User: The target is the N-acetyltransferase domain of mycothiol acetyltransferase from Kineococcus radiotolerans, and the starting design is an 87-residue minibinder.

Target: LAVRPFVPGADDAAWVALNAAAFATHPEQGRWTLDDLRARLAEPWFDPALLLLAEAPDGLAAFCWMKVEDGLGELYVLGVDPARSGAGLGRALLVRGLRAVAGRVDRVDLYVDGDNLRAVRLYAGLGFSRAATDVQYASGPR

Starting design: MSREILTFPEGFGEYFDILETDPELRRELRRLARAYERAKRRSKGKEFEDPEELIESSPSLREAYEEFVEKYGPDVLGIFNLFLLMQ

How does the binder sit?

Expert: Its first strand pairs with the target backbone, with binder L6 against target L110 and F128 to R130. Binder F8, F12 and F16 gather around target L98, while binder L85 and M86 meet target V95. All structures and binding effects here are computed predictions, not experimental measurements.

User: Taking that as the parent sequence, what does S2P+I5R+E47F do to the binder?

Expert: Binder S2 makes a backbone hydrogen bond with target G114, I5 lies against target D109 and Y111, and E47 has no steady contact. Predicted affinity is about the same, so the parent sequence stays. R5 forms a salt bridge with target D109, and F47 reaches target R121. Repulsion between R5 and target R107 may offset these gains.

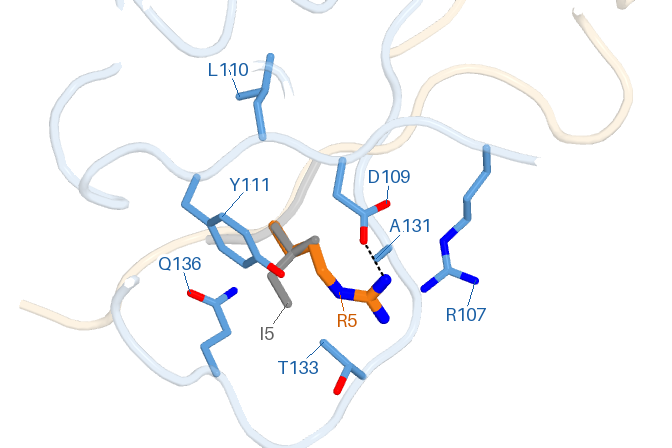
I5R, with the old side chain gray and the new one orange, near target R107, D109 and Y111 in blue. Throughout, dashed lines are the polar contacts of just the one model drawn; the text follows the consensus of the predictions, so the two can differ.

User: What about K44E+E47F+P51H?

Expert: None of the three original residues holds a steady target contact. Predicted affinity is much higher, and this variant becomes the parent sequence. F47 rests on target R121, H51 meets target G125 and G127, and E44 stays free. Binder D50 gains target S129, while binder E49 loses its backbone bond to target G125. The wider interface probably helps, though no single mutation can take the credit.

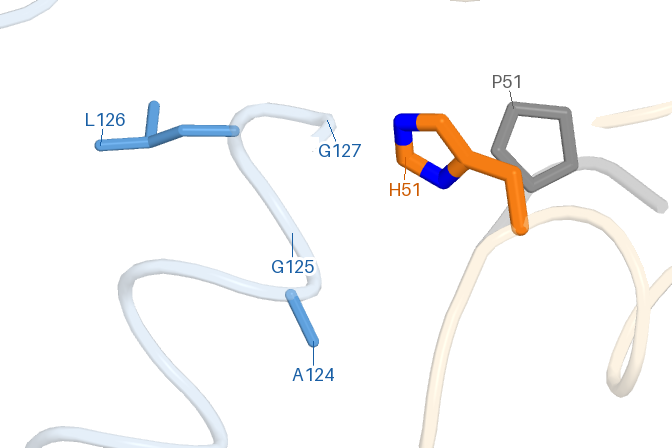
P51H beside target A124, G125, L126 and G127.

User: How does E4L+F12M+F47L compare?

Expert: Binder E4 forms a salt bridge with target R130, F12 nestles among target L98, A102 and V105 to V108, and F47 touches target R121. The variant has far lower predicted affinity and is dropped. L4 loses the salt bridge, M12 keeps only target L98, A102 and V108, and L47 just grazes target R121. Thinner packing without the two aromatic rings is a likely contributor.

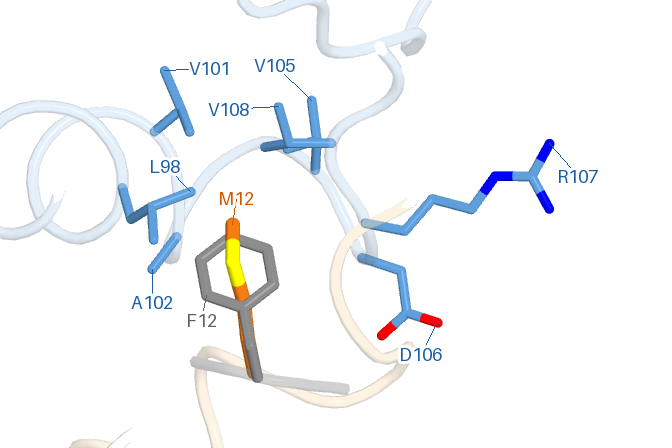
F12M among target L98, A102, V105 and V108.

User: And E4L+E49D+M86Q?

Expert: Binder E4 and E49 both pair with the charge of target R130, and M86 covers target V95. Predicted affinity is much lower, so the parent sequence stands. The binder cannot be placed reliably, which leaves its new contacts unknown. Disturbing the salt bridges while putting a polar amide by a valine could be responsible.

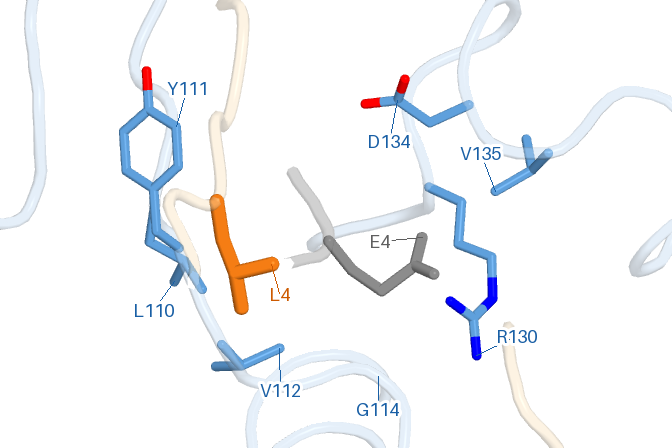
E4L, with the variant laid onto the earlier design's pose, near target V112, G114 and R130.

User: What happens with E4V+F12Y+F16K?

Expert: The backbone of binder E4 bonds to target V112, F12 fills the site around target A102, and F16 lies across target V95, L98 and R99. This gives far lower predicted affinity and is discarded. The pose changes: V4 now bonds to target L110, taking the place of binder L6, Y12 touches target A102 and G103, and K16 has no lasting contact. Lysine probably suits a greasy patch bordered by arginine poorly.

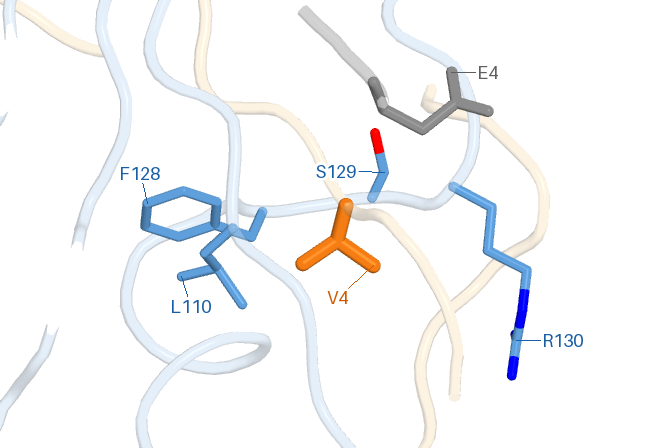
E4V, with the old binder laid onto the new pose, near target L110, F128, S129 and R130.

User: How about F8L+K40R+H51P?

Expert: Binder F8 sits against target L98, G127 and F128, H51 touches target G125 and G127, and K40 has no regular partner. Predicted affinity comes out much lower, and nothing is kept. No dependable pose emerges. Leucine may underfill the phenylalanine's site, and restoring proline may undo the histidine's packing.

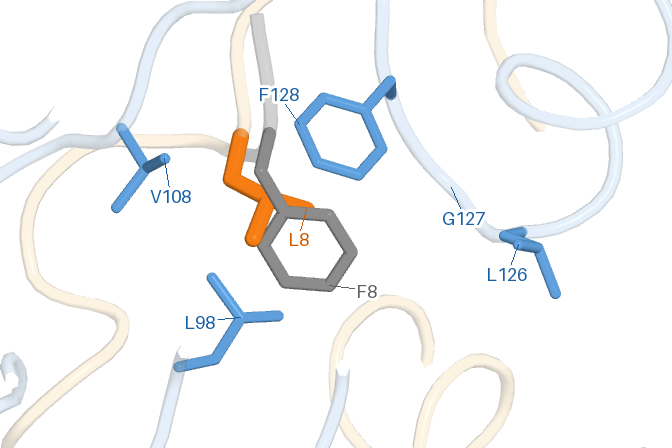
F8L near target L98, V108, G127 and F128.

User: What does M1N+F16Q+Q87Y give?

Expert: Binder M1 is free of the target, F16 covers target V95, L98 and R99, and Q87 only brushes target R91. With predicted affinity far lower, the variant is set aside. Q16 hydrogen-bonds to target R99 and the backbone of target V95 but leaves target L98, and neither new terminal residue holds a contact. The polar bonds seem a poor exchange for hydrophobic burial.

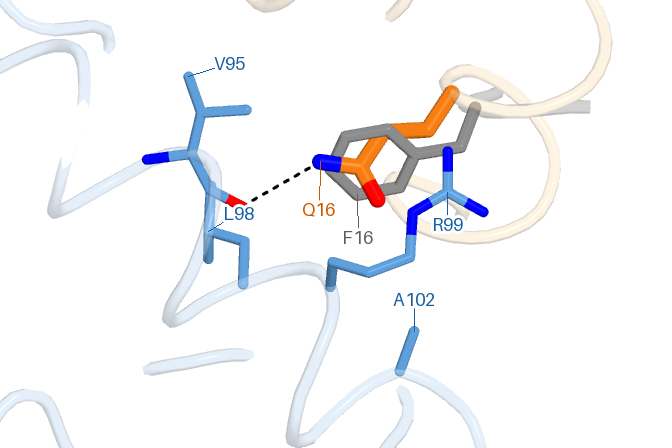
F16Q facing target V95, L98, R99 and A102.

User: And I5R+T7S+V69K?

Expert: Binder I5 touches target D109, Y111 and A131. T7 leans on target R107 and hydrogen-bonds to target D109, while V69 makes no steady contact. Predicted affinity is higher, making this the new parent sequence. R5 adds a salt bridge to target D109, S7 preserves the threonine's contacts, and K69 stays free. The bridge may help, but I5R also appears in the earlier neutral variant, so the accompanying changes seem to matter.

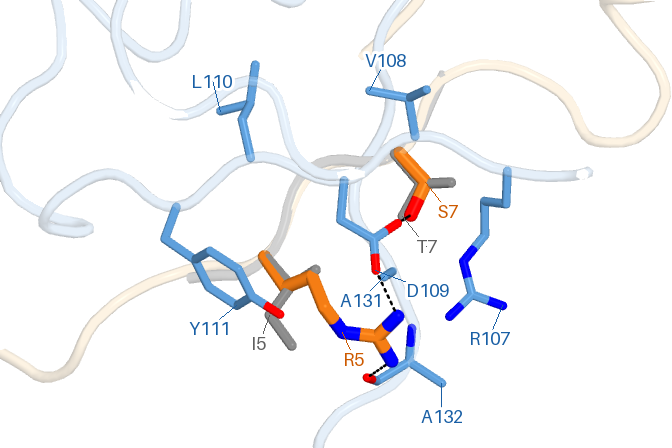
I5R and T7S alongside target R107, D109, Y111 and A131.

User: What about S7T+F47E+E49K?

Expert: Binder S7 bonds to target D109, F47 rests on target R121, and E49 pairs with target R130. Here predicted affinity is lower, and the parent sequence is retained. T7 keeps the serine's contacts, but E47 disengages and K49 only skims target A124 and F128. Losing the ring contact and salt bridge probably outweighs new hydrogen bonds from binder H51 to the target backbone.

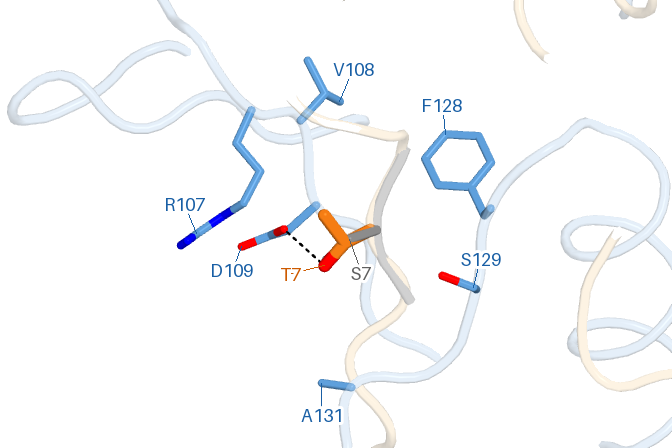
S7T near target R107, D109 and S129.

User: How does S2P+L61A+E70R fare?

Expert: Binder S2 bonds to target G114 and touches target Y137, while L61 and E70 have no stable target partners. Predicted affinity is essentially unchanged, and so the parent sequence stays. P2 keeps the backbone bond but loses target Y137. Binder M1 and Q87 gain contacts with target D113 and R91 respectively, apparently to little net effect.

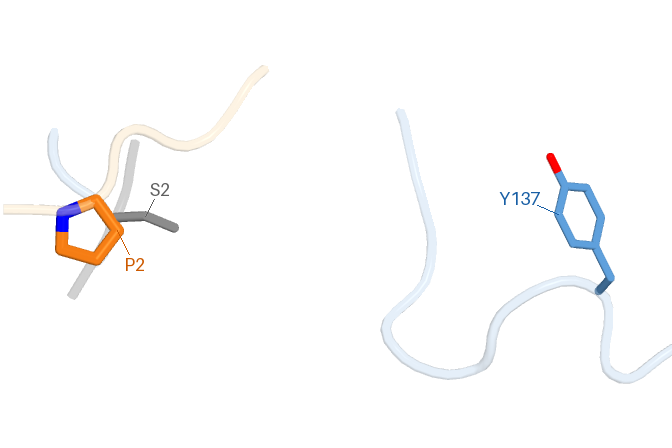
S2P with target Y137.

User: What comes of F16Q+H51T+L84E?

Expert: Binder F16 spans target V95, L98 and R99, H51 meets target G125 and G127, and the L84 backbone bonds to target R91. Predicted affinity is far lower, so these mutations are left behind. The binder's placement is too uncertain to read contacts from. As in the other F16Q variant, lost hydrophobic cover is a plausible cause, though the other mutations may contribute.

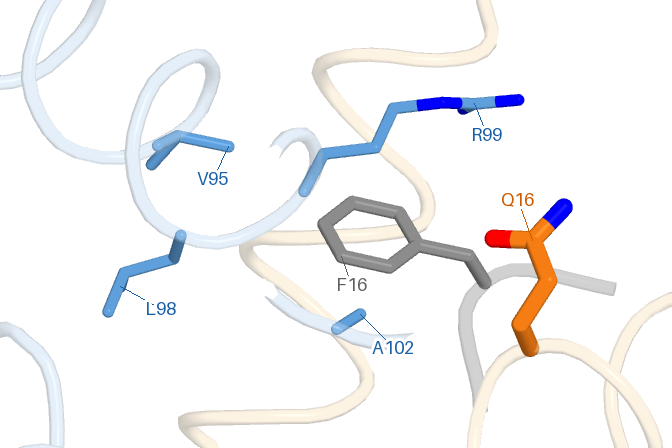
F16Q beside target V95, L98 and R99.

User: And F12W+E49K+L85P?

Expert: Binder F12 fits between target L98, A102 and V108, E49 pairs with target R130, and L85 contacts target R91, L94, V95 and L126. The result is much lower predicted affinity, and the variant is dropped. There is no trustworthy pose, but each mutation is suspect: tryptophan may crowd the site, lysine may repel the arginine, and proline may distort the binder's last helix.

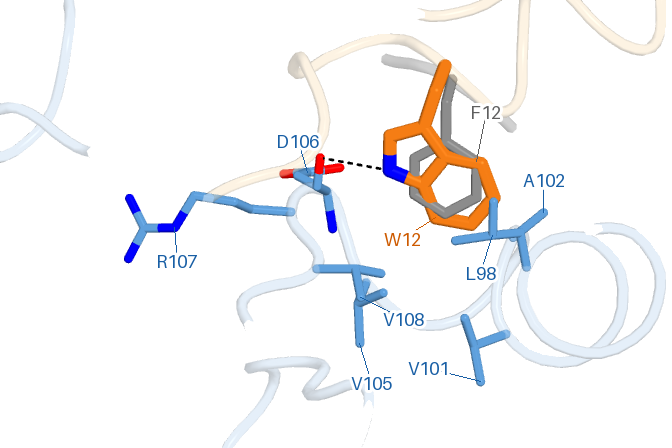
F12W among target L98, V101, A102, V105 and V108.

User: What about L6F+F8I+F47Y?

Expert: Binder L6 lies on target L110 and F128 to R130, F8 on target L98, G127 and F128, and F47 on target R121. Predicted affinity is much lower, leaving the parent sequence in place. F6 additionally reaches target V112, V120 and A124, and Y47 keeps target R121. However, binder I8 and H51 lose target G127, and binder D50 loses target S129. The bulkier F6 or branched I8 may unseat neighboring parts of the interface.

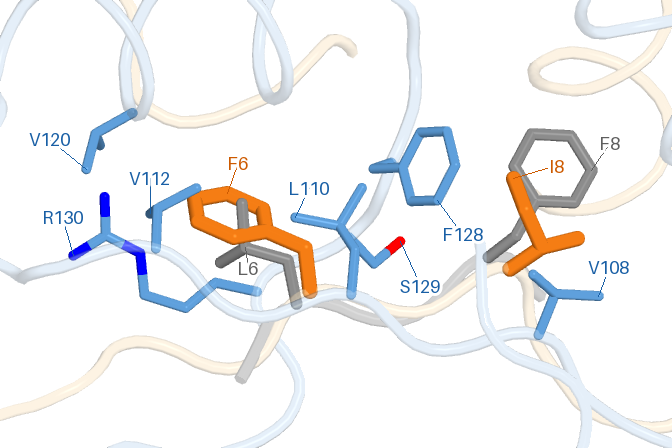
L6F and F8I near target V108, L110, V112, V120 and F128.

User: What does E4R+T21K+N81V do?

Expert: Binder E4 has its salt bridge to target R130, T21 has no steady contact, and N81 hydrogen-bonds to the backbone of target G127. This variant has higher predicted affinity and takes over as the parent sequence. R4 keeps the backbone bond to target V112 and lies against target R130 despite their like charges. V81 rests on target G127, which binder H51 releases, and K21 stays free. These contacts do not clearly explain the gain.

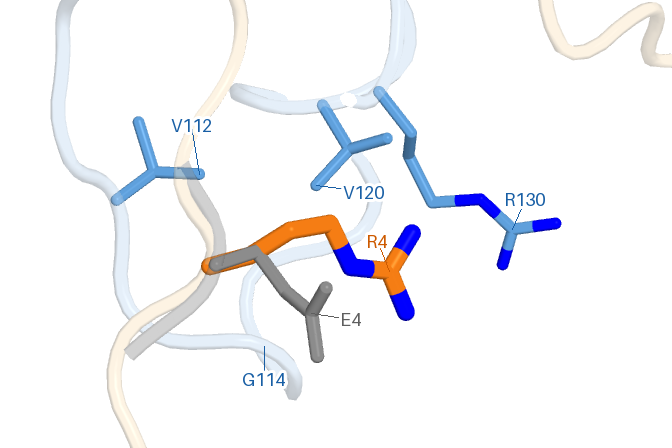
E4R near target V112, G114 and R130.

User: How about S2P+R42K+A64V?

Expert: Of these binder residues, only S2 steadily engages the target, through its backbone bond to target G114. Predicted affinity stays roughly level, and the variant is not adopted. P2 retains that bond, K42 and V64 remain unengaged, and binder R3 loses its packing against target D113. Proline seems tolerated because the bond needs no particular side chain.

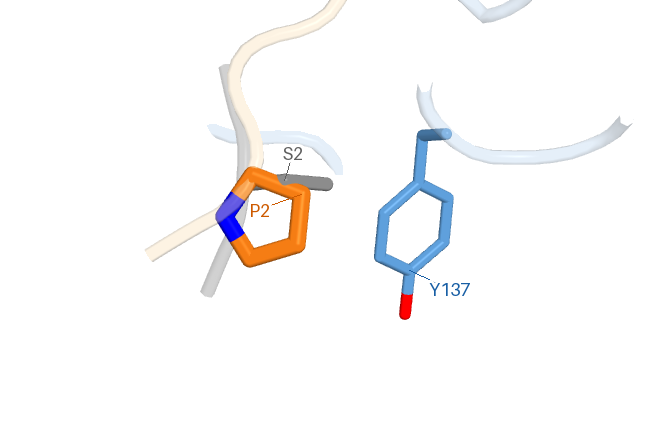
S2P shown with target Y137.

User: And L6V+S7F+D50L?

Expert: Binder L6 sits by target L110 and F128, S7 hydrogen-bonds to target D109, and D50 touches target S129. Far lower predicted affinity rules this variant out. V6 keeps the same partners, but F7 cannot make the hydroxyl's bond, L50 hardly reaches target S129, and binder H51 loses target G125. The missing bond and a looser fit are likely contributors.

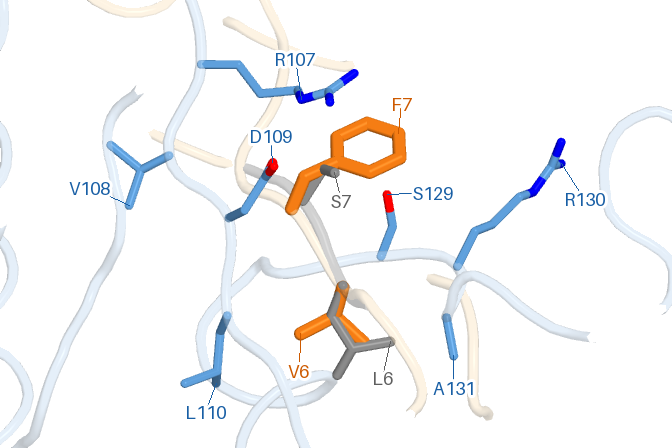
L6V and S7F alongside target R107, D109, L110 and S129.

User: What happens with F47L+E49V+D50L?

Expert: In this binder loop, F47 contacts target R121, E49 pairs with target R130, and D50 touches target S129. Predicted affinity is lower, so the parent sequence holds. L47 lets go, V49 touches target R130 without a salt bridge, L50 keeps target S129, and binder H51 loses target G125. Aliphatic side chains seem a poorer match for this arginine-bearing surface.

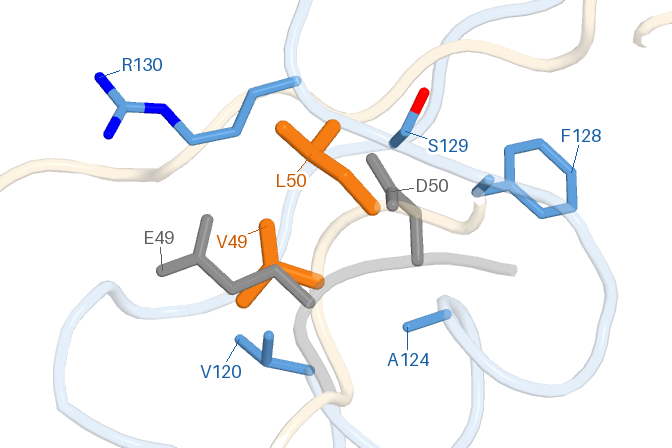
E49V and D50L near target A124, S129 and R130.

User: Which design is best overall, and what does this target want from a binder?

Expert: The best carries K44E+E47F+P51H, I5R+T7S+V69K and E4R+T21K+N81V. Its predicted affinity is much higher than the starting design's, and its interface is modelled with confidence.

Final design: MSRRRLSFPEGFGEYFDILEKDPELRRELRRLARAYERAKRRSEGKFFEDHEELIESSPSLREAYEEFKEKYGPDVLGIFVLFLLMQ

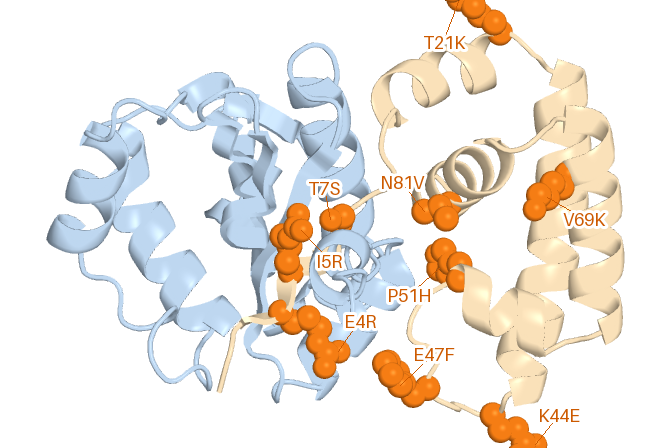
The whole final complex, with the target pale blue, the binder pale orange and side chains that differ from the start as orange spheres.

The mutations come in groups, so preferences at single positions are inferences. The predictions favor a binder strand paired with the target backbone, carrying leucine at position 6 and a small hydroxyl side chain at 7 for target D109. Arginine at binder position 5 can pair with that same aspartate, and arginine is accommodated at 4.

They also favor phenylalanines at binder positions 8, 12 and 16 around target L98, with nonpolar binder L85 and M86 over target V95. At the interface's edge, they prefer binder F47 against target R121, acidic E49 facing target R130, and H51 beside target G125.

The changes to avoid, by these predictions, are resizing the three core phenylalanines or making them polar, resizing binder L6, placing a bulky ring at binder position 7 or proline at 85, and removing the ring at 47 together with the negative charge at 49.